# Antibody variants against a glutaredoxin family protein

The surface covered by this antibody Fv had two neighbouring parts: a largely polar helix with an acidic face, and a strand and loop rich in aromatic side chains. Both belong to a glutaredoxin family protein from a Gammaproteobacteria bacterium.

Target sequence: MIEFKVYSRSGCHLCEDLLQQLYALQQTHDFSVTEVDVDLSPQLIRRYGSQVPVVTCGDEQICHYFLDQAAILNKLVV

Starting antibody: VH: QVQLVQSGAEVKKPGASVKVSCKAFGYTFTTGLFHWVRQAPGQGLEWVGWIRHDDGITRYAQKFQGRVTMTRDTSISTAYMELSRLRSDDTAVYYCARMEDIDSAAFESWGQGTMVTVSS VL: DIQMTQSPSSVSASVGDRVTIACQASQYVSKGLNWYQQRPGKAPQLLIYKASNLQSGVPSRFSGSGSGTDFTLTINSLQPEDFATYYCQQAYVEVSTFGGGTKLEIK

Predicted structure:
């Protein structure tokens, strides 16, 4: 099962919107989502803090700010 | 506060291209999106697209796909929009706009507008 | 693209009146809806972001409400400087769209 990580923070409106859309997509596609709070780690704040929300798959950054649905679905194509 | 200053008015013939600039003054910007919005005389606002400053990724409204190119120069805090194969119905004021608080996804800062007139 | 429908296209009102402007999205946009004011010959200015949040410096007579697909901008106790055109805009998805606008005229 493909895993997407979403780097986010509390109180982030773009993060809430992106996650809502990603979870809606999960209703019709098979993948897992792991939410990562960047504020739990100084390293994550430096890497992602100004870019949240950031979606990754493994080491690859898929999109940030807004969900790129086509890019998500392309990762699911066998 | 961020202030956006656009290039001056342009008069073009059909079939030509136009390139409008938008320079940001104020805080150094390294992230966020530059948006372009146009308004034909007496008409409403029409979103053209955005360019993401940090990596140059673009998204365009479907009707402009293939005719518009957005670029930026991070060293001078300037975004550009180029529209090709101009038609008379491209006559409009072209605004650049920017989100100061990216999380709002709202355009807090607007340029003064650039009038582009396309006439034979 | 998500289509945004504003109504009415124009309205005439008197100073002191309460005016309500509607905006409907063709698809669900949560609270990702902004309102702008444009005075003649000027660039638009942000009034309301995320459906109901008042931008800094905007008078409290302006308010916004709604979620999902139906949104409202309300102006209580209309003032002469409120003569302008008002636009809604969804910024929920990466391809943004504006409503057609509502022109507010003072009787």
């Amino acid at each position: 099962m493909i895993e997407f990580k979403v780097y986010s923070r509390s109180g982030c409106h773009l993060c809430e919107d992106l996650l809502q859309q990603l979870y809606a997509l999960q209703q019709t596609h098979d993948f897992s989502v792991t939410e990562v709070d960047v504020d739990l780690s100084p390293q994550l704040i430096r890497r992602y803090g100004s870019q949240v929300p950031v979606v990754t798959c493994g080491d690859e950054q898929i999109c940030h700010y807004f969900l790129d649905q086509a890019a998500i679905l392309n990762k699911l194509v066998v | 506060q961020v202030q956006l200053v656009q290039s001056g008015a342009e008069v073009k013939k059909p079939g030509a291209s136009v390139k409008v600039s938008c320079k940001a003054f104020g805080y150094t910007f390294t992230t966020g999106l530059f948006h372009w919005v146009r308004q034909a005389p007496g008409q409403g606002l029409e979103w053209v697209g955005w360019i993401r400053h940090d990596d140059g990724i673009t998204r365009y409204a479907q009707k402009f796909q293939g005719r518009v190119t957005m670029t930026r120069d991070t060293s001078i805090s300037t975004a550009y929009m180029e529209l090709s194969r101009l038609r008379s119905d491209d006559t409009a004021v072209y605004y650049c706009a920017r989100m100061e608080d990216i999380d709002s996804a709202a355009f807090e800062s607007w340029g003064q507008g650039t009038m582009v007139t396309v006439s034979s | 693209d998500i289509q945004m429908t504003q109504s009415p296209s124009s309205v005439s009102a008197s100073v002191g009146d309460r005016v309500t402007i509607a905006c409907q999205a063709s698809q669900y946009v949560s609270k990702g809806l902004n309102w702008y004011q444009q005075r003649p010959g000027k660039a638009p200015q942000l009034l309301i972001y995320k459906a109901s949040n008042l931008q800094s410096g905007v008078p409290s007579r302006f308010s916004g409400s709604g979620s999902g697909t139906d949104f409202t901008l309300t102006i209580n106790s209309l003032q002469p400087e409120d003569f302008a055109t008002y636009y809604c805009q969804q910024a929920y998805v990466e391809v943004s769209t504006f409503g057609g606008g509502t022109k507010l005229e003072i009787k």

All structures were computed rather than measured, and the effect of each change on binding was likewise predicted computationally. Numbering is sequential along each chain, not by an antibody scheme. Antibody residues are marked VH or VL, and unmarked residues are the target's.

At the start, CDR-H3 met the beginning of the helix at C12, H13 and L14, while the VL loops followed it through D17, Q20 and Q21. CDR-H1 and CDR-H2 faced H64, Y65 and F66. Each variant was made from, and compared with, the best design so far, called the parent sequence.

## CDR-L3 and the polar face of the helix

VL Y92L was strongly disfavored by the calculation. The tyrosine had rested against D17 and Q21 and hydrogen-bonded to Q20, with its backbone bonded to Q21. The leucine variant could not be placed reliably on the target, which suggests that a branched aliphatic group was a poor substitute for the flat ring.

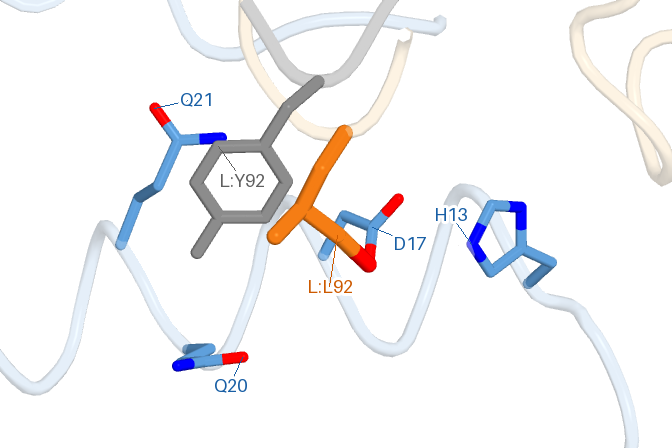
VL Y92L beside H13, D17, Q20 and Q21, with the old side chain gray, the new one orange and target residues blue. The close-ups each come from a single predicted structure, whose polar contacts are dashed; a bond that most other predictions lack is treated as absent in the text.

With VH R52G and VL Y92D together, the modelled interface deteriorated sharply. VH R52, in CDR-H2, had hydrogen-bonded to the side chain and backbone of H64 and lain against H64 and Y65. No trustworthy complex emerged. Glycine removed the arginine side chain, while aspartate would bring negative charge near D17, and either could have been responsible.

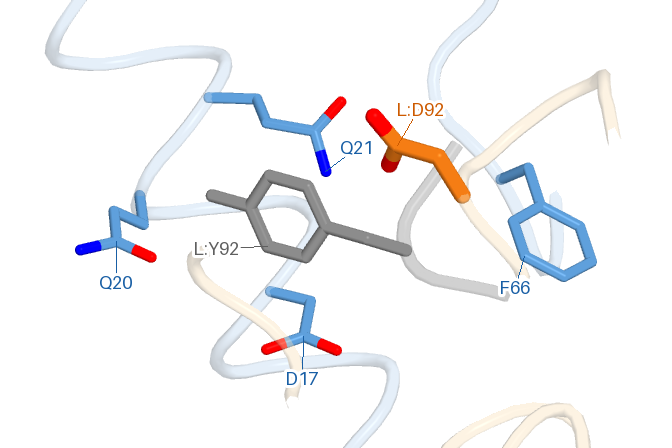
VL Y92D, laid onto the earlier pose, with D17, Q20, Q21 and F66.

VL Y92F was expected to hurt binding. Phenylalanine preserved the packing against D17 and Q21 and the backbone bond to Q21, but had no hydroxyl to offer Q20. Elsewhere, VH W50 gained packing with F66 and VH D103 lost it with H13. The penalty was smaller than for leucine, so the ring probably did much of the work, with the hydroxyl adding to it.

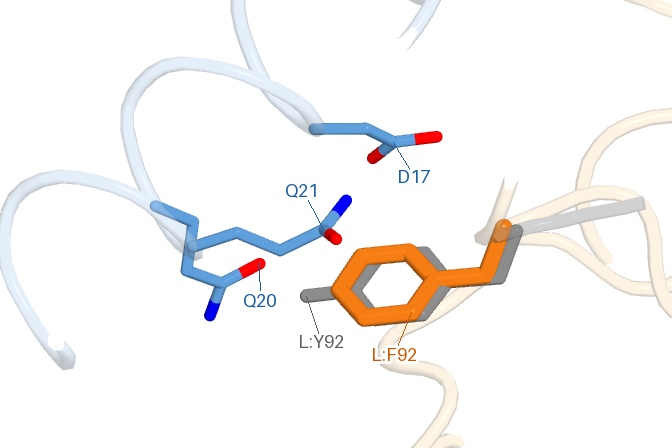
VL Y92F with D17, Q20 and Q21.

## Between the helix and the aromatic loop

Combining VH A105M in CDR-H3 with VL V93T in CDR-L3 made the modelled interaction much weaker. The alanine had only grazed L14, and the valine had lightly met Q21 and F66. Without a dependable pose, the effect of a longer side chain at one site could not be separated from that of a more polar one at the other.

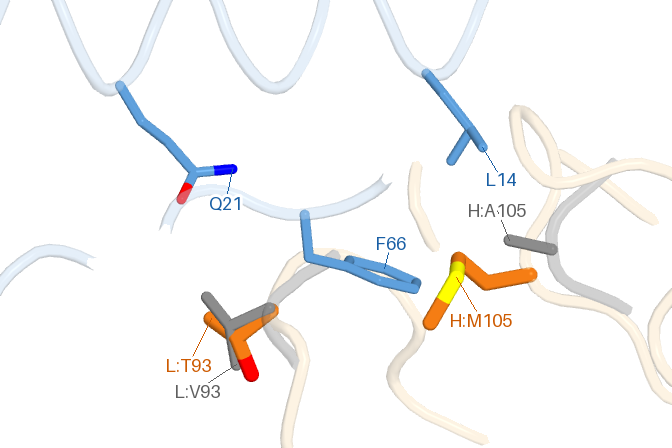
VH A105M and VL V93T, superimposed on the earlier pose, with L14, Q21 and F66.

VH T31N with VH R52T was disfavored by the calculation. In CDR-H1, asparagine turned a glancing contact with S50 into packing and a hydrogen bond. VH T52 still reached Y65 but gave up the arginine's hold on H64. VH D55 bonded to H64 instead, and VH W50 and VH M99 settled against F66. These gains apparently failed to make up for the arginine, though neither change was tested alone.

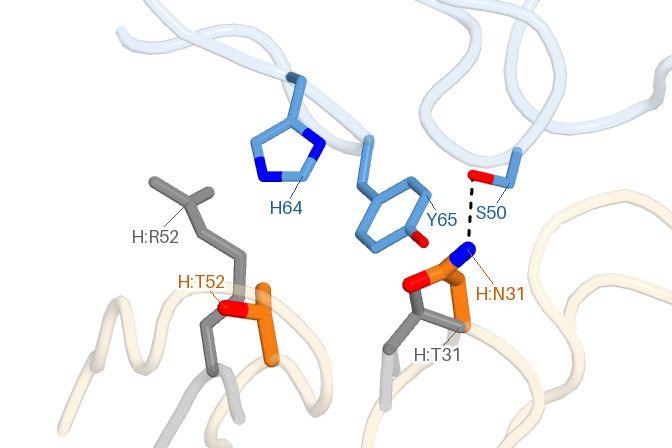
VH R52T and VH T31N with S50, H64 and Y65.

## CDR-H3, CDR-H2 and the target histidines

The modelled interface improved with VH D103H. Aspartate had leaned on C12 and H13 and hydrogen-bonded to the backbone of H13 and L14, as carboxylates often do at the start of a helix. Histidine made only a main-chain bond to the H13 backbone. VH A105 came against F66, while VL Y28 lost its packing with Q20. These contacts did not readily explain the gain. VH H103 entered the parent sequence.

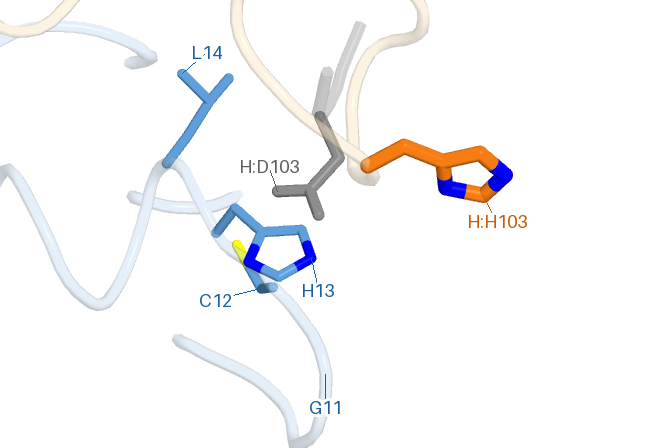
VH D103H with G11, C12, H13 and L14.

VH R52D plus VH S104Y was expected to hurt binding greatly. Aspartate still hydrogen-bonded to H64, but lost the bond to its backbone and the packing with H64 and Y65. VH Y104, despite its size, only brushed H13, where serine had fitted closely. The bonds from VH D54 to H64 and VH H103 to H13 also disappeared, suggesting that both loops were disturbed.

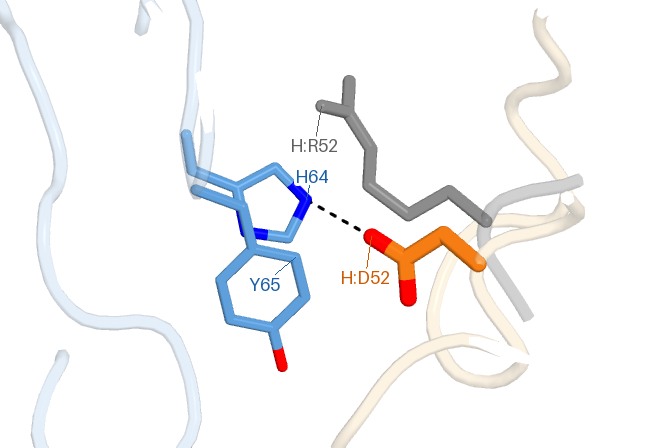
VH R52D with H64 and Y65.

## CDR-L3 around Q21

VL Y92T made the modelled interaction far weaker, and no reliable pose was found. Threonine has a hydroxyl, but is probably too short to reach Q20 or cover D17 and Q21 as tyrosine had. This agreed with the leucine and phenylalanine variants in pointing to the ring.

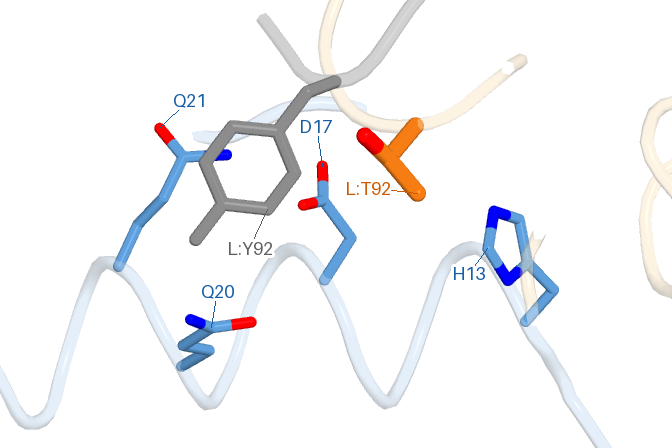
VL Y92T with H13, D17, Q20 and Q21.

VL V93T on its own was heavily disfavored by the calculation, leaving the antibody's placement uncertain. Threonine resembles valine in shape but swaps a methyl for a hydroxyl. The valine's faint contacts with Q21 and F66 did not account for so large an effect.

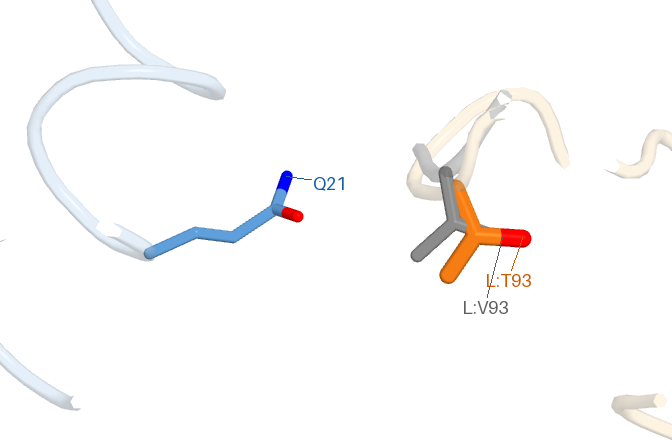
VL V93T, overlaid on the earlier pose, with Q21.

## The CDR1 loops and their neighbours

VH H103D, VL S30R and VL G32S together made the modelled interaction stronger. In CDR-L1, VL S30 had hydrogen-bonded to Q20. Arginine instead lay along E16, formed salt bridges with E16 and D17, and bonded to the side chain and backbone of H13. VL S32 added hydrogen bonds to H13 and D17, where glycine had made little contact. VH D103 recovered its original interactions and VL Y28 again rested on Q20, although VL K50 lost its salt bridge to D17.

A positive charge and a small polar group plausibly suited this acidic face, but no single change could be credited. All three were carried forward.

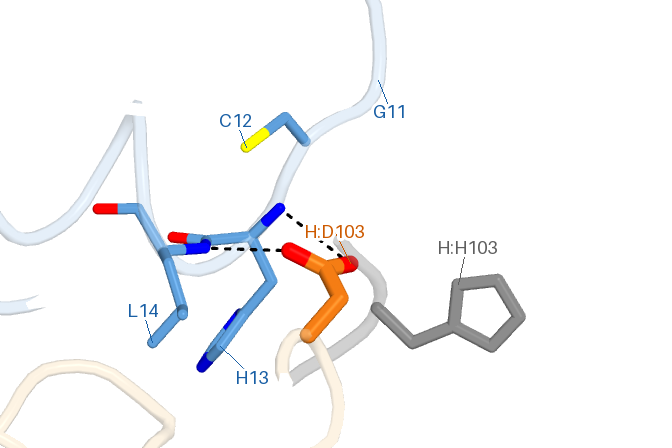
VH H103D with G11, C12, H13 and L14.

VH T31V paired with VL V93T was favored by the calculation. Both positions remained in marginal contact, VH 31 with S50 and Y65, and VL 93 with Q21 and F66. The backbone bond from VH G32 to Y65 was lost, so the contacts offered no explanation. Either the accompanying valine or the altered parent sequence may have made VL T93 acceptable this time. Both changes were kept.

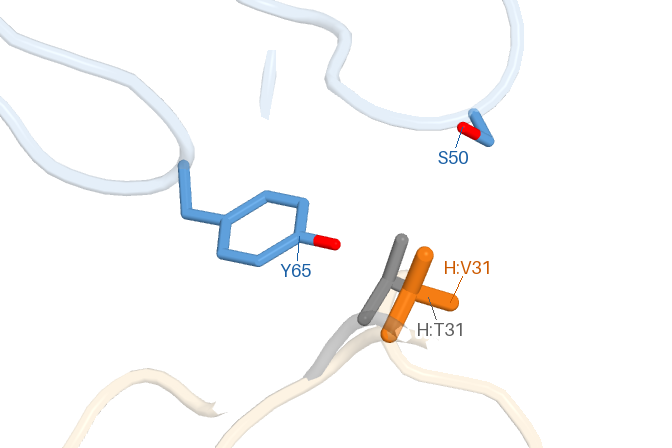
VH T31V with S50 and Y65.

## The surroundings of D17

The modelled interface deteriorated severely with VH R52L, VL A91R and VL Y92I. This variant removed both the arginine that held H64 and the ring over D17 and Q21. It also put a long, charged side chain where alanine had just reached D17 and F66. No credible complex was available to show which mattered most.

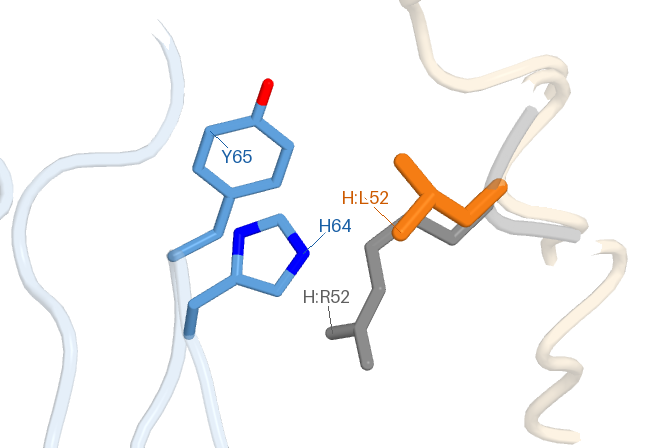
VH R52L, placed on the earlier pose, with H64 and Y65.

VL S32Y was expected to hurt binding badly. Serine had been close enough to the helix to hydrogen-bond to H13 and D17, so a tyrosine ring probably had no room. The variant gave no dependable pose in which to check this.

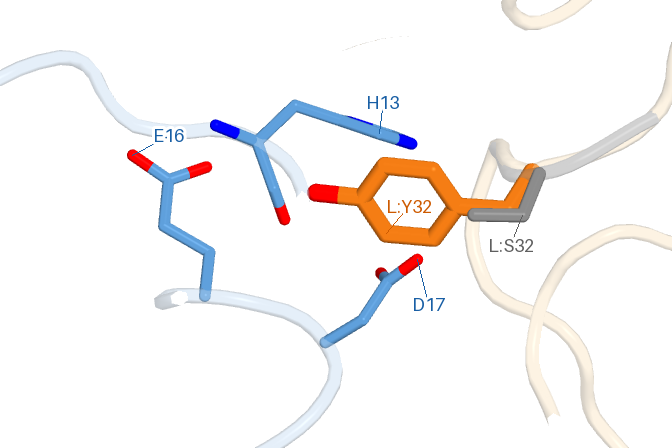
VL S32Y, laid onto the earlier pose, with H13, E16 and D17.

## VH against L14 and H64

VH F34I with VH A105V was expected to help binding. Neither side chain at VH 34, in CDR-H1, made steady contact with the target. VH V105 fitted against H13 and L14, where alanine had scarcely reached L14. VH I102 also met L14, and hydrogen bonds returned from the VH G32 backbone to Y65 and from VH D54 to H64. Filling a small hydrophobic gap was a plausible explanation, though VH I34 could have acted indirectly. Both changes joined the parent sequence.

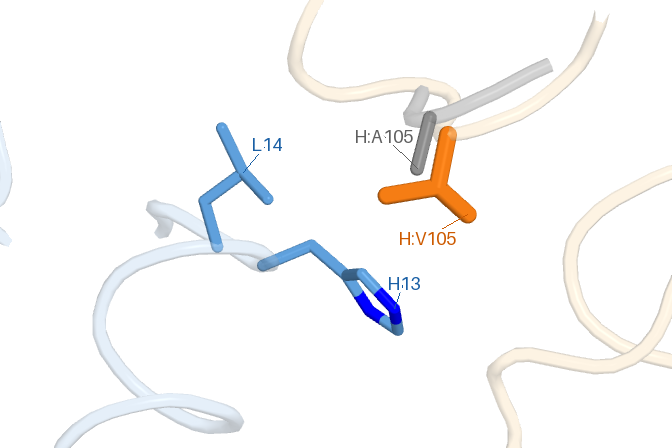
VH A105V with H13 and L14.

VH R52D alone made the modelled interaction much weaker. Aspartate retained hydrogen bonding to H64, but neither the bond to its backbone nor the packing against H64 and Y65. The bonds from VH G32 to Y65 and VH D54 to H64 were lost too. This isolated the position, and suggested that arginine's length and flat guanidinium group supplied something a short acidic side chain could not.

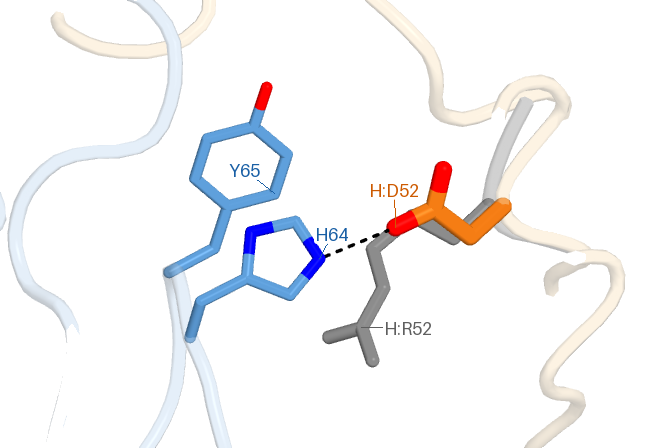
VH R52D with H64 and Y65.

## The interface as a whole

The best design carried VH T31V, F34I and A105V, together with VL S30R, G32S and V93T. The calculation strongly favored it over the start, and its interface was predicted with confidence.

Best design: VH: QVQLVQSGAEVKKPGASVKVSCKAFGYTFTVGLIHWVRQAPGQGLEWVGWIRHDDGITRYAQKFQGRVTMTRDTSISTAYMELSRLRSDDTAVYYCARMEDIDSVAFESWGQGTMVTVSS VL: DIQMTQSPSSVSASVGDRVTIACQASQYVRKSLNWYQQRPGKAPQLLIYKASNLQSGVPSRFSGSGSGTDFTLTINSLQPEDFATYYCQQAYTEVSTFGGGTKLEIK

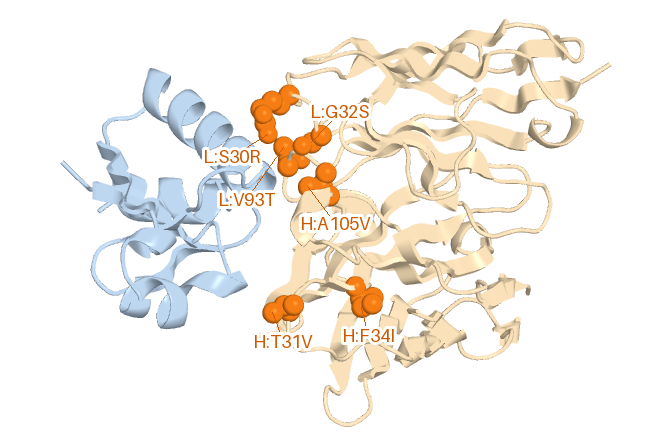
The whole final complex, with the target pale blue, the antibody pale orange and side chains that differ from the start as orange spheres.

The predictions most clearly favored arginine at VH 52, against H64 and Y65, and an aromatic ring at VL 92, over D17 and Q21. Tyrosine was preferred to phenylalanine, although its bond to Q20 was absent from the best design.

With less certainty, because they arrived alongside other changes, the predictions favored arginine at VL 30 facing E16 and D17, a small hydrogen-bonding residue at VL 32, and a compact hydrophobic one at VH 105 beside L14. VH D103 engaged the start of the helix in the best design, but histidine was favored in the only direct comparison.

The changes to avoid, by these predictions, were shorter or acidic side chains at VH 52, non-aromatic ones at VL 92 and bulk at VL 32. Threonine at VL 93 depended on the surrounding sequence.